# Nanobody recognition of a helix and strand surface on an Ancylostoma PDZ domain protein

An exposed protein surface that mixes hydrophobic and charged side chains poses a double problem: a binder must cover the nonpolar groups without leaving nearby charges or backbone atoms stripped of water and unpaired. The target here, a PDZ/DHR/GLGF domain protein from Ancylostoma, offered such a site to a 122-residue nanobody (VHH). All structures and outcomes described were predicted by computation, and none was measured in an assay.

Target sequence: MSYETISVRMNRSDPSIRWGFTLRQQGNRIVVATVDRDSLSDKAGMKSGDEVDTVCGRNAVNMSVNEANSIVDSSYQEVHFNLRRWALSQLFRAETN

Starting nanobody: QVQLQESGGGLVQAGGSLRLSCAASGNVSSIDPMGWYRQAPGKEREFVAGIGGSGDTLYADSVKGRFTISRDNAKNTVYLQMNSLKPEDTAVYYCAVVKVSYRLRPRITYYWGQGTQVTVSS

A model of the two together, with the target as the first chain:
């Protein structure tokens, strides 16, 4: 199993500034669904398809996306994610699998 | 659950170009990587090109610099621009969608199209 572990941290001066990402439930995991171009999340290196391991220090395995969104919403000035990113070479294996 | 429709194959002379298209429908979204494989007679299916949810790309060494993959996320459609075609590019080209499902561990599932024939004559 081969993937990259990525830590992203982003800050905002005002809660009205959007982070620029959305999250989606995928089974017992949460994935980053969208990242707006030139947003805080884009500049922090978050990418669509990233799997969320932790959100603001909380283990995201078996976490609902509603709970994850609640944690992000209550984190006014800073959010921190540990993300898992699959290498394309791992995703595009020979058909023999 | 996922349906794939390839188009754009055909007969072309060496040095020519073709553009393949693959429209995906059903349970597919912009986070699902898409790509192209090919299978020549008597050979195993091989990877050609892929594009991830973030727009990152991967190419087989044999096609780098000649083929370009791109994606229209609004249409869930992937394209393969094939330039400087060679007789050894002759194959059935298959579109693929890659889905990662998560329970206790990641599982990777491939969905395949029916294939489109590309024939490059000398």
């Amino acid at each position: 199993m081969s993937y990259e572990t990525i830590s992203v941290r982003m800050n905002r001066s005002d809660p009205s500034i959007r982070w620029g990402f959305t999250l989606r439930q995928q089974g017992n995991r949460i994935v980053v669904a969208t990242v707006d171009r030139d947003s805080l999340s884009d500049k922090a290196g978050m990418k669509s398809g990233d799997e969320v391991d932790t959100v603001c220090g909380r283990n995201a395995v078996n976490m609902s996306v509603n709970e994850a969104n609640s944690i992000v919403d209550s984190s006014y000035q800073e959010v921190h994610f540990n993300l898992r990113r699959w290498a394309l070479s791992q995703l595009f294996r020979a058909e023999t699998n | 659950q996922v349906q794939l429709q390839e188009s754009g194959g055909g007969l072309v002379q060496a040095g020519g170009s073709l553009r393949l298209s693959c429209a995906a429908s059903g349970n597919v979204s912009s986070i699902d990587p898409m790509g192209w494989y090919r299978q020549a007679p008597g050979k195993e299916r091989e990877f050609v090109a892929g594009i991830g949810g973030s727009g990152d790309t991967l190419y087989a060494d044999s096609v780098k610099g000649r083929f370009t993959i791109s994606r229209d996320n609004a249409k869930n459609t992937v394209y393969l621009q094939m330039n400087s075609l060679k007789p050894e590019d002759t194959a059935v080209y298959y579109c693929a969608v890659v889905k990662v499902s998560y329970r206790l561990r990641p599982r990777i599932t491939y969905y395949w199209g029916q294939g489109t024939q590309v024939t490059v004559s000398s």

Residues were numbered sequentially along each chain, without an antibody numbering scheme. In the starting model, the nanobody's framework and its three binding loops (CDR1 to CDR3) surrounded a short target helix running from Leu88 to Phe92. CDR1 and CDR3 also reached target strands bearing Arg24, Gln26, Arg29, Val31 and Glu51. Every mutation was made in the nanobody, and each mutant was compared with the baseline, the best design up to that point.

## The helix-facing surface and its flanking loops

Gly35→Arg scored far below the baseline. The CDR1 glycine had only grazed target Phe92, and the mutant could not be placed on the target with confidence. Glycine has no side chain, so its slight contact may have marked space needed by the phenyl ring, which a long, charged arginine would crowd.

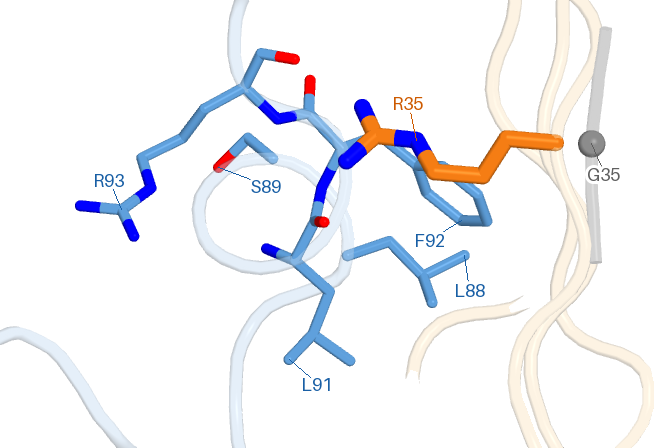
Gly35→Arg, overlaid on the baseline pose near target Leu88, Leu91 and Phe92, with the old residue gray, the new side chain orange and target residues blue. Only one of the repeated predictions is pictured each time, with dashes for its possible hydrogen bonds; the text follows the consensus of the predictions, so the two can differ.

The double mutant Gly35→Val + Gly50→Val also scored below the baseline. Both glycines had lain at the margin of target Phe92, with Gly50 of CDR2 close to Leu88 as well. No reliable pose emerged. Valine matched the hydrophobic character of the helix, which suggested a problem of size, although the two mutations could not be judged separately.

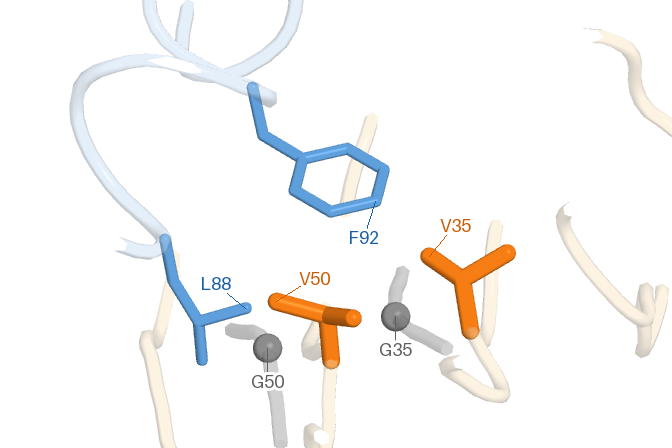
Gly35→Val + Gly50→Val beside target Leu88 and Phe92.

Leu58→Ile scored level with the baseline and was not retained. Like the leucine, the isoleucine rested against target Leu88 and Ser89, so this CDR2 contact appeared indifferent to where the side chain branched.

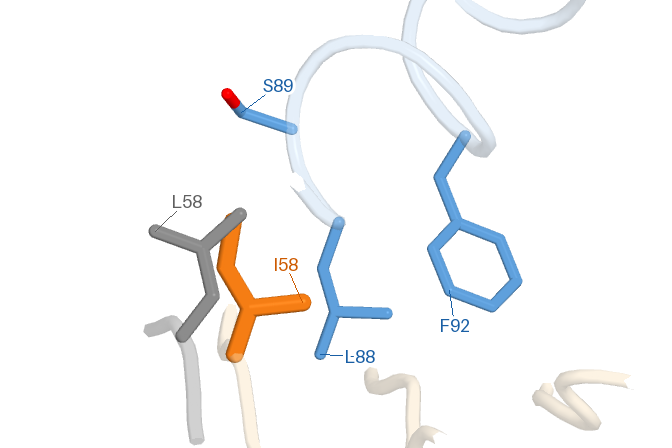
Leu58→Ile with target Leu88, Ser89 and Phe92.

For Tyr102→Arg + Tyr110→Asn, both in CDR3, the score was essentially unchanged. Tyr102 had covered target Gln26, Arg29, Val31 and Glu51; arginine gave up Val31 but hydrogen-bonded to Gln26 and formed a salt bridge with Glu51. Asn110 lost the tyrosine's packing and hydrogen bond at target Leu91, while nanobody Ile31 picked up target Val31. Gains and losses may have cancelled, and the baseline stood.

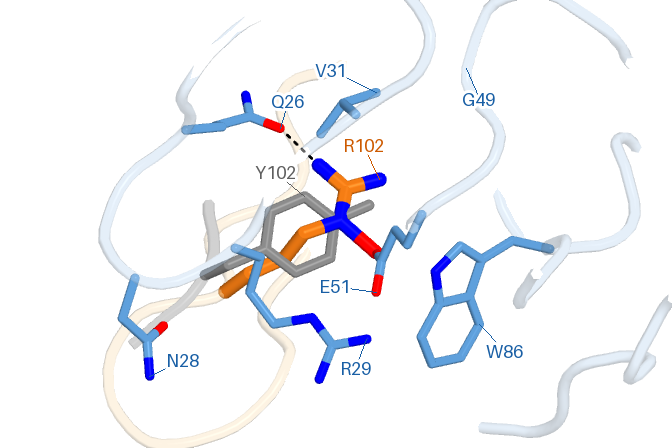
Tyr102→Arg among target Gln26, Arg29, Val31 and Glu51.

Gly50→Leu + Arg103→His fell far below the baseline. Gly50 had skirted target Leu88 and Phe92, and the backbone of CDR3 Arg103 had hydrogen-bonded to target Asn28. The mutant's binding mode was uncertain. Crowding of the helix by leucine was plausible, but the histidine could have contributed.

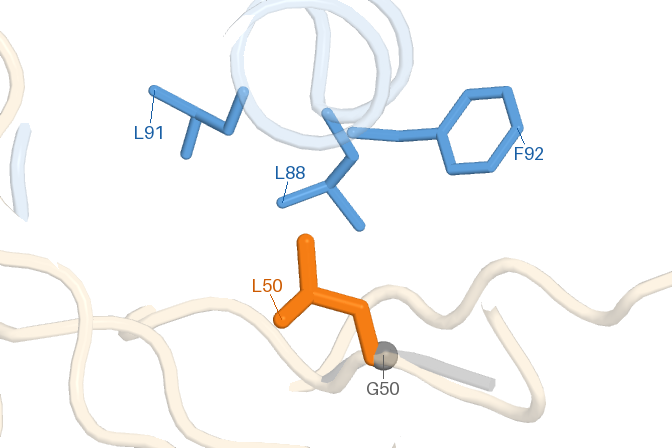
Gly50→Leu near target Leu88, Leu91 and Phe92.

Thr57→Phe made no appreciable difference and was set aside. Despite its size, the ring came only as marginally into contact with target Leu88 as the CDR2 threonine had. Elsewhere, nanobody Ser30 gained a hydrogen bond to target Ser48 and nanobody Pro33 met target Leu88, without evident benefit.

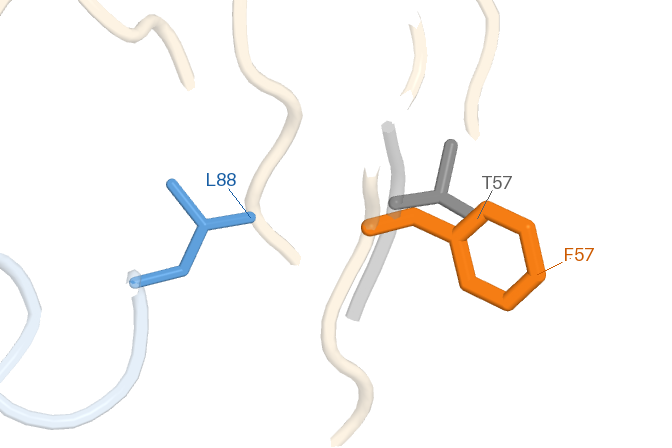
Thr57→Phe beside target Leu88.

On its own, Gly50→Asn scored far below the baseline. The light contact with target Leu88 and Phe92 gave way to a complex that could not be modelled confidently. Since branched, larger hydrophobic and polar replacements had all appeared in lower-scoring mutants, the simplest inference was that position 50 had little room for a side chain.

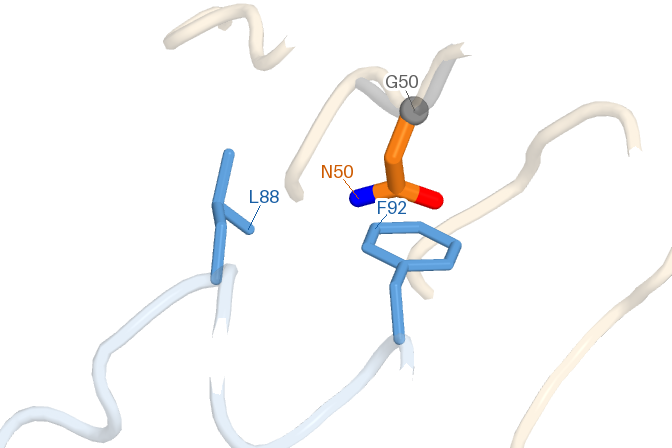
Gly50→Asn, overlaid on the baseline pose next to target Leu88 and Phe92.

## CDR3 and the rim of the site

Leu104→Asn neither raised nor lowered the score appreciably. The CDR3 leucine had just brushed target Asn28, and the asparagine found no lasting partner, as might be expected at an exposed position. Nanobody Ile31 again reached target Val31, but the mutation was not kept.

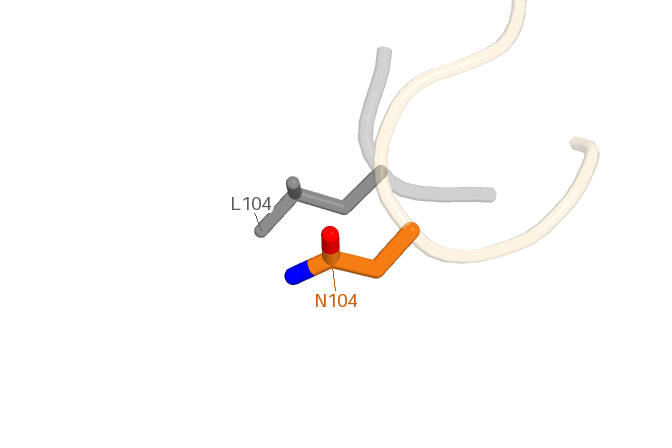
Leu104→Asn, with no target residue near enough to be drawn.

Tyr102→Met likewise scored on a par with the baseline. The flexible methionine left the tyrosine's patch of target Gln26, Arg29, Val31 and Glu51 and settled against target Arg84 and Trp86, while nanobody Ile31 covered target Val31. In this background the ring seemed replaceable, though tyrosine remained in the baseline.

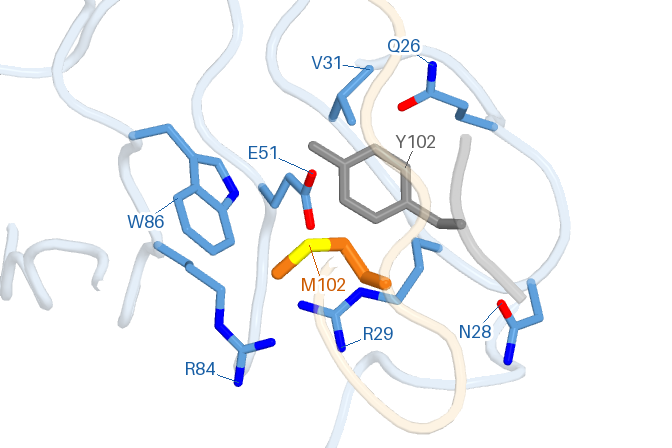
Tyr102→Met with target Gln26, Arg29, Val31, Glu51, Arg84 and Trp86.

Tyr110→His scored above the baseline and was carried forward. Histidine preserved the hydrogen bond to the backbone of target Leu91, but its packing shifted from that residue to target Phe92, Ala94 and Glu95, and its own backbone hydrogen-bonded to Glu95. The backbone of nanobody Ile108 also bonded to target Thr96, and nanobody Ile31 contacted target Val31. The smaller polar ring may have let the segment beyond the helix lie closer along CDR3.

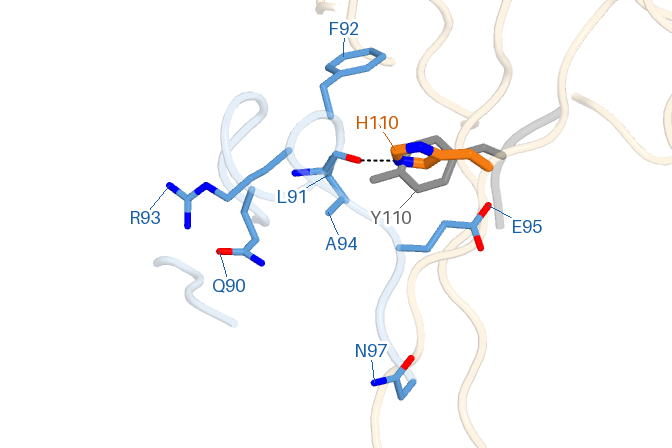
Tyr110→His among target Leu91, Phe92, Ala94 and Glu95.

Ser54→Leu scored below the new baseline. The CDR2 serine had lain against target Lys47, and leucine extended that contact to Ser48, while the backbone of nanobody Tyr102 gained a hydrogen bond to target Asn28. These additions did not account for the decline, although a hydrophobic side chain may have been a poor match for so polar a loop.

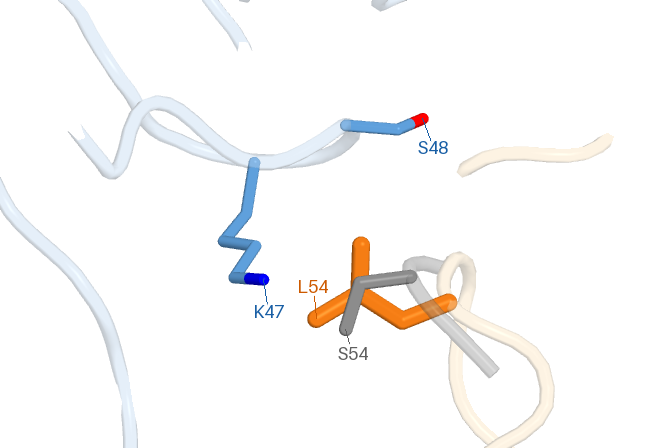
Ser54→Leu against target Lys47 and Ser48.

With Ile51→Phe + Ile108→Lys, the score again dropped below the baseline. CDR2 position 51 stayed at the fringe of target Phe92. In CDR3, Ile108 had contacted target Met1 and Leu91 and made backbone hydrogen bonds with Thr96; lysine instead lay along target Trp86, Leu91 and Glu95 and bonded to the backbone of Gln90 and Arg93. Nanobody His110 lost its hold on target Leu91 and Phe92, and nanobody Tyr102 lost a hydrogen bond to target Glu51. The lysine may have displaced its neighbors, but its effect was not isolated.

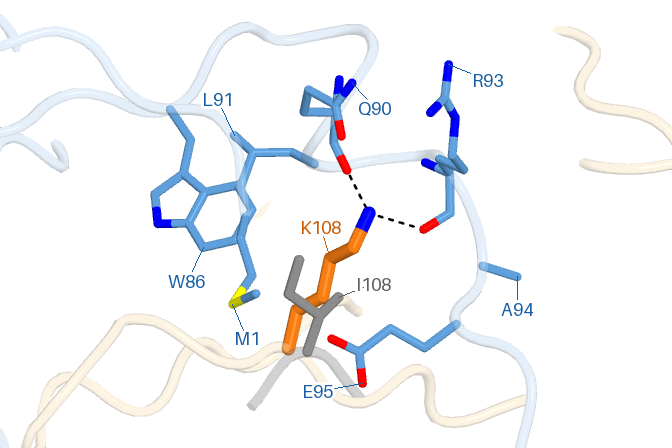
Ile108→Lys with target Met1, Trp86, Gln90, Leu91, Arg93 and Glu95.

Pro33→Lys + Pro106→Ile came in far below the baseline. Pro33 of CDR1 had pressed against target Phe92, and Pro106 of CDR3 against target Met1 and Trp86, whereas the mutant had no dependable docking arrangement. Proline both offers a compact nonpolar surface and restrains the backbone, and either property could have been missed at either position.

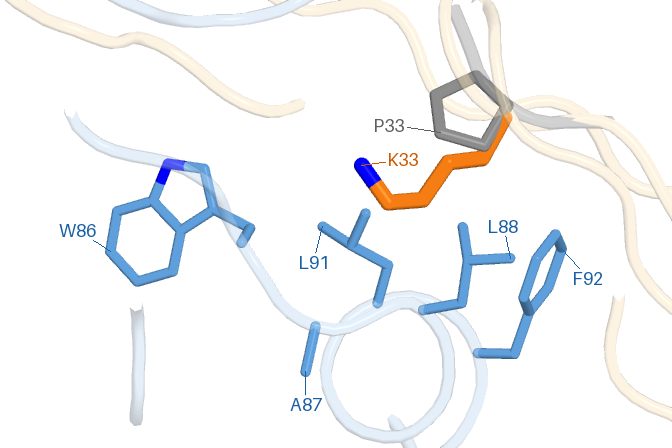
Pro33→Lys, overlaid on the baseline pose near target Trp86, Leu88, Leu91 and Phe92.

## The loops across the target's strands and helix

Arg103→Gly lifted the score above the baseline and joined His110 in the design. The arginine had by then no consistent target contact, and glycine only lightly approached target Arg29 and Glu51. The gains lay elsewhere: nanobody Ser30 and Ser54 hydrogen-bonded to the backbones of target Ala33 and Ser48, respectively, and nanobody Pro33 met target Leu88, although the bond between nanobody Ile108 and target Thr96 was lost. Removing a positive charge near target Arg29, or freeing the CDR3 backbone, may have allowed a better overall fit.

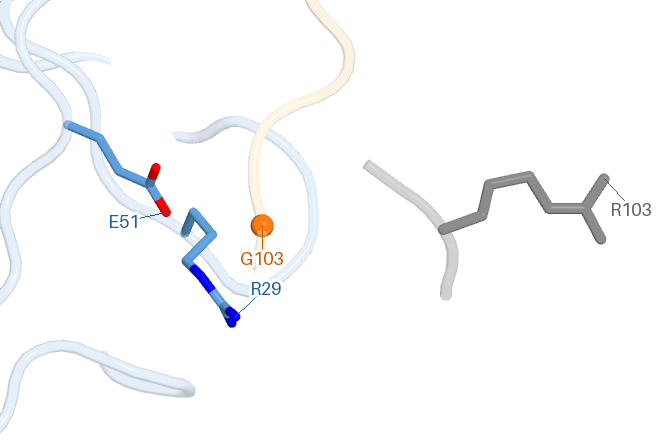
Arg103→Gly near target Arg29 and Glu51, with the previous nanobody overlaid on the new pose.

Tyr102→Arg, this time alone, scored far below the baseline. Arginine again bonded to target Gln26 and paired with Glu51, but gave up the tyrosine's contact with target Val31 and its hydrogen bond to the backbone of target Gly49. The contacts just gained by nanobody Ser30, Pro33 and Ser54 disappeared too. Because arginine and methionine had been tolerated earlier, the tyrosine seemed to have become important in the arrangement reached with His110 and Gly103.

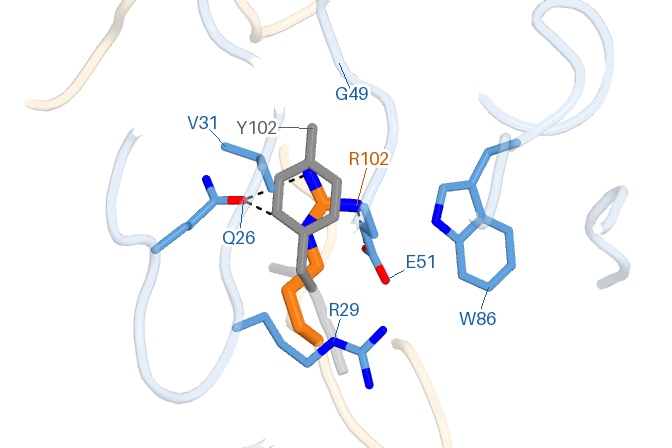
Tyr102→Arg with target Gln26, Arg29, Val31, Gly49 and Glu51.

Leu58→Glu left the score about where it was and was not adopted. Glutamate kept the contact with target Ser89 but traded Leu88 for a salt bridge with Arg93, which framework Phe47 of the nanobody now also touched. Together with the isoleucine result, this suggested a rim position able to use either hydrophobic packing or charge pairing.

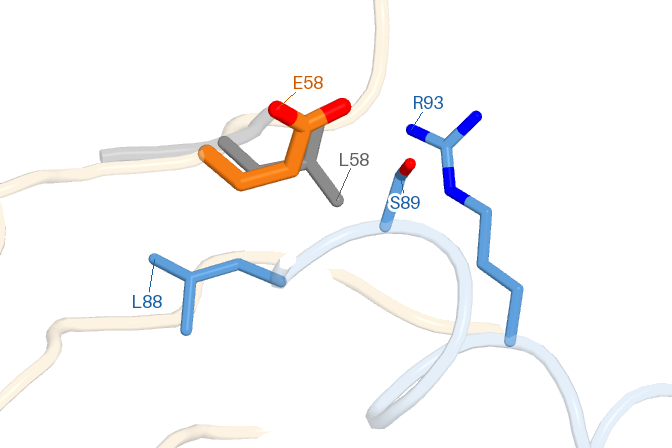
Leu58→Glu beside target Leu88, Ser89 and Arg93.

Val100→Leu + Leu104→Pro scored above the baseline, and both CDR3 mutations were kept. Valine had scarcely reached target Gln26 and Leu91, whereas the longer leucine nestled against target Trp86 and Leu91. Position 104 went from no stable contact to a glancing one with target Arg29. The backbone of nanobody Gly103 now hydrogen-bonded to target Glu51, nanobody Tyr102 shifted its packing from target Arg29 to Gly49, and nanobody Ile31 added target Gln26. Better hydrophobic filling and a stiffer loop were both plausible causes, and could not be separated.

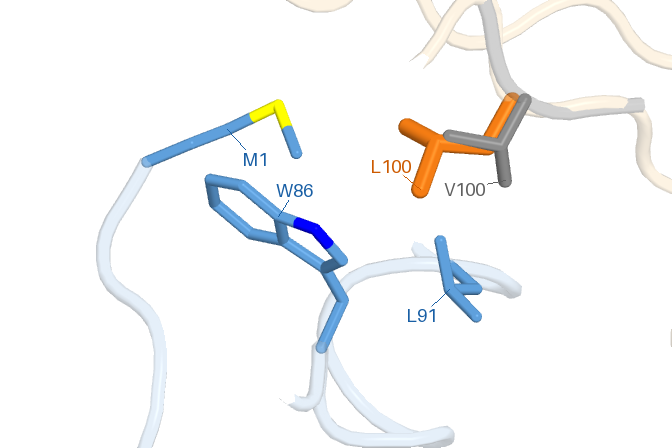
Val100→Leu with target Met1, Trp86 and Leu91.

Ile31→Asp scored far below this baseline. The CDR1 isoleucine had covered target Gln26, Val31 and Ala33; aspartate turned to a salt bridge with target Arg24 and lay against Ser48 and Gly49. Nanobody Ser29 and Ser54 lost hydrogen bonds to target Arg24 and Ser48, respectively, and nanobody Tyr102 lost its packing on target Gly49. Neither the ion pair nor a new bond from the nanobody's Leu100 backbone to target Gln26 appeared to repay the loss of nonpolar cover.

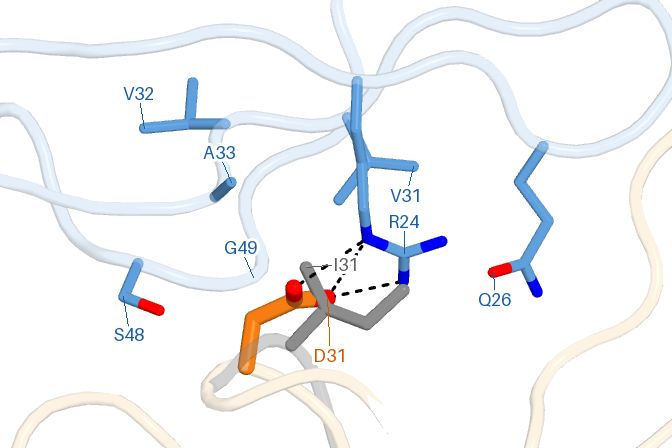
Ile31→Asp among target Arg24, Gln26, Val31, Ala33, Ser48 and Gly49.

## The assembled interface

The best design carried Val100→Leu + Arg103→Gly + Leu104→Pro + Tyr110→His, all in CDR3. It scored far above the starting nanobody, and its interface was predicted with confidence.

Final nanobody: QVQLQESGGGLVQAGGSLRLSCAASGNVSSIDPMGWYRQAPGKEREFVAGIGGSGDTLYADSVKGRFTISRDNAKNTVYLQMNSLKPEDTAVYYCAVVKLSYGPRPRITHYWGQGTQVTVSS

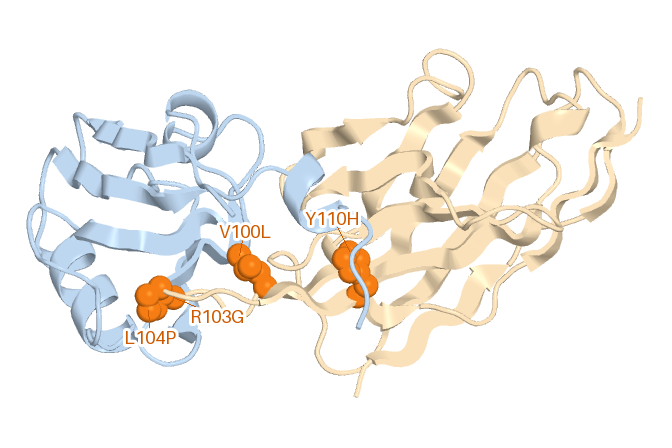
The whole final complex, with the target pale blue, the nanobody pale orange and the side chains that differ from the start as orange spheres.

The predictions favored a close hydrophobic enclosure of target Trp86, Leu88, Leu91 and Phe92. The nanobody supplied it through Pro33, Tyr37, Phe47, Leu58, Val98, Leu100, Pro106 and Ile108, with glycines at 35 and 50 apparently leaving room for the helix. Histidine was preferred to tyrosine at nanobody position 110, where it bonded to the backbone of target Leu91.

Along the target's strands, the predictions favored nonpolar cover of Val31 and Ala33 by nanobody Ile31 and, in the later designs, a tyrosine at nanobody position 102 that could both pack and bond to the backbone of target Gly49. Small residues suited the polar rim: nanobody Ser29, Ser30 and Ser54 supplied hydrogen bonds, as did the backbone of Gly103. The changes to avoid, by these predictions, were added bulk at nanobody positions 35 and 50, leucine at 54, and the exchange of well-seated side chains at 31 or 102 for charged ones, even when a salt bridge resulted.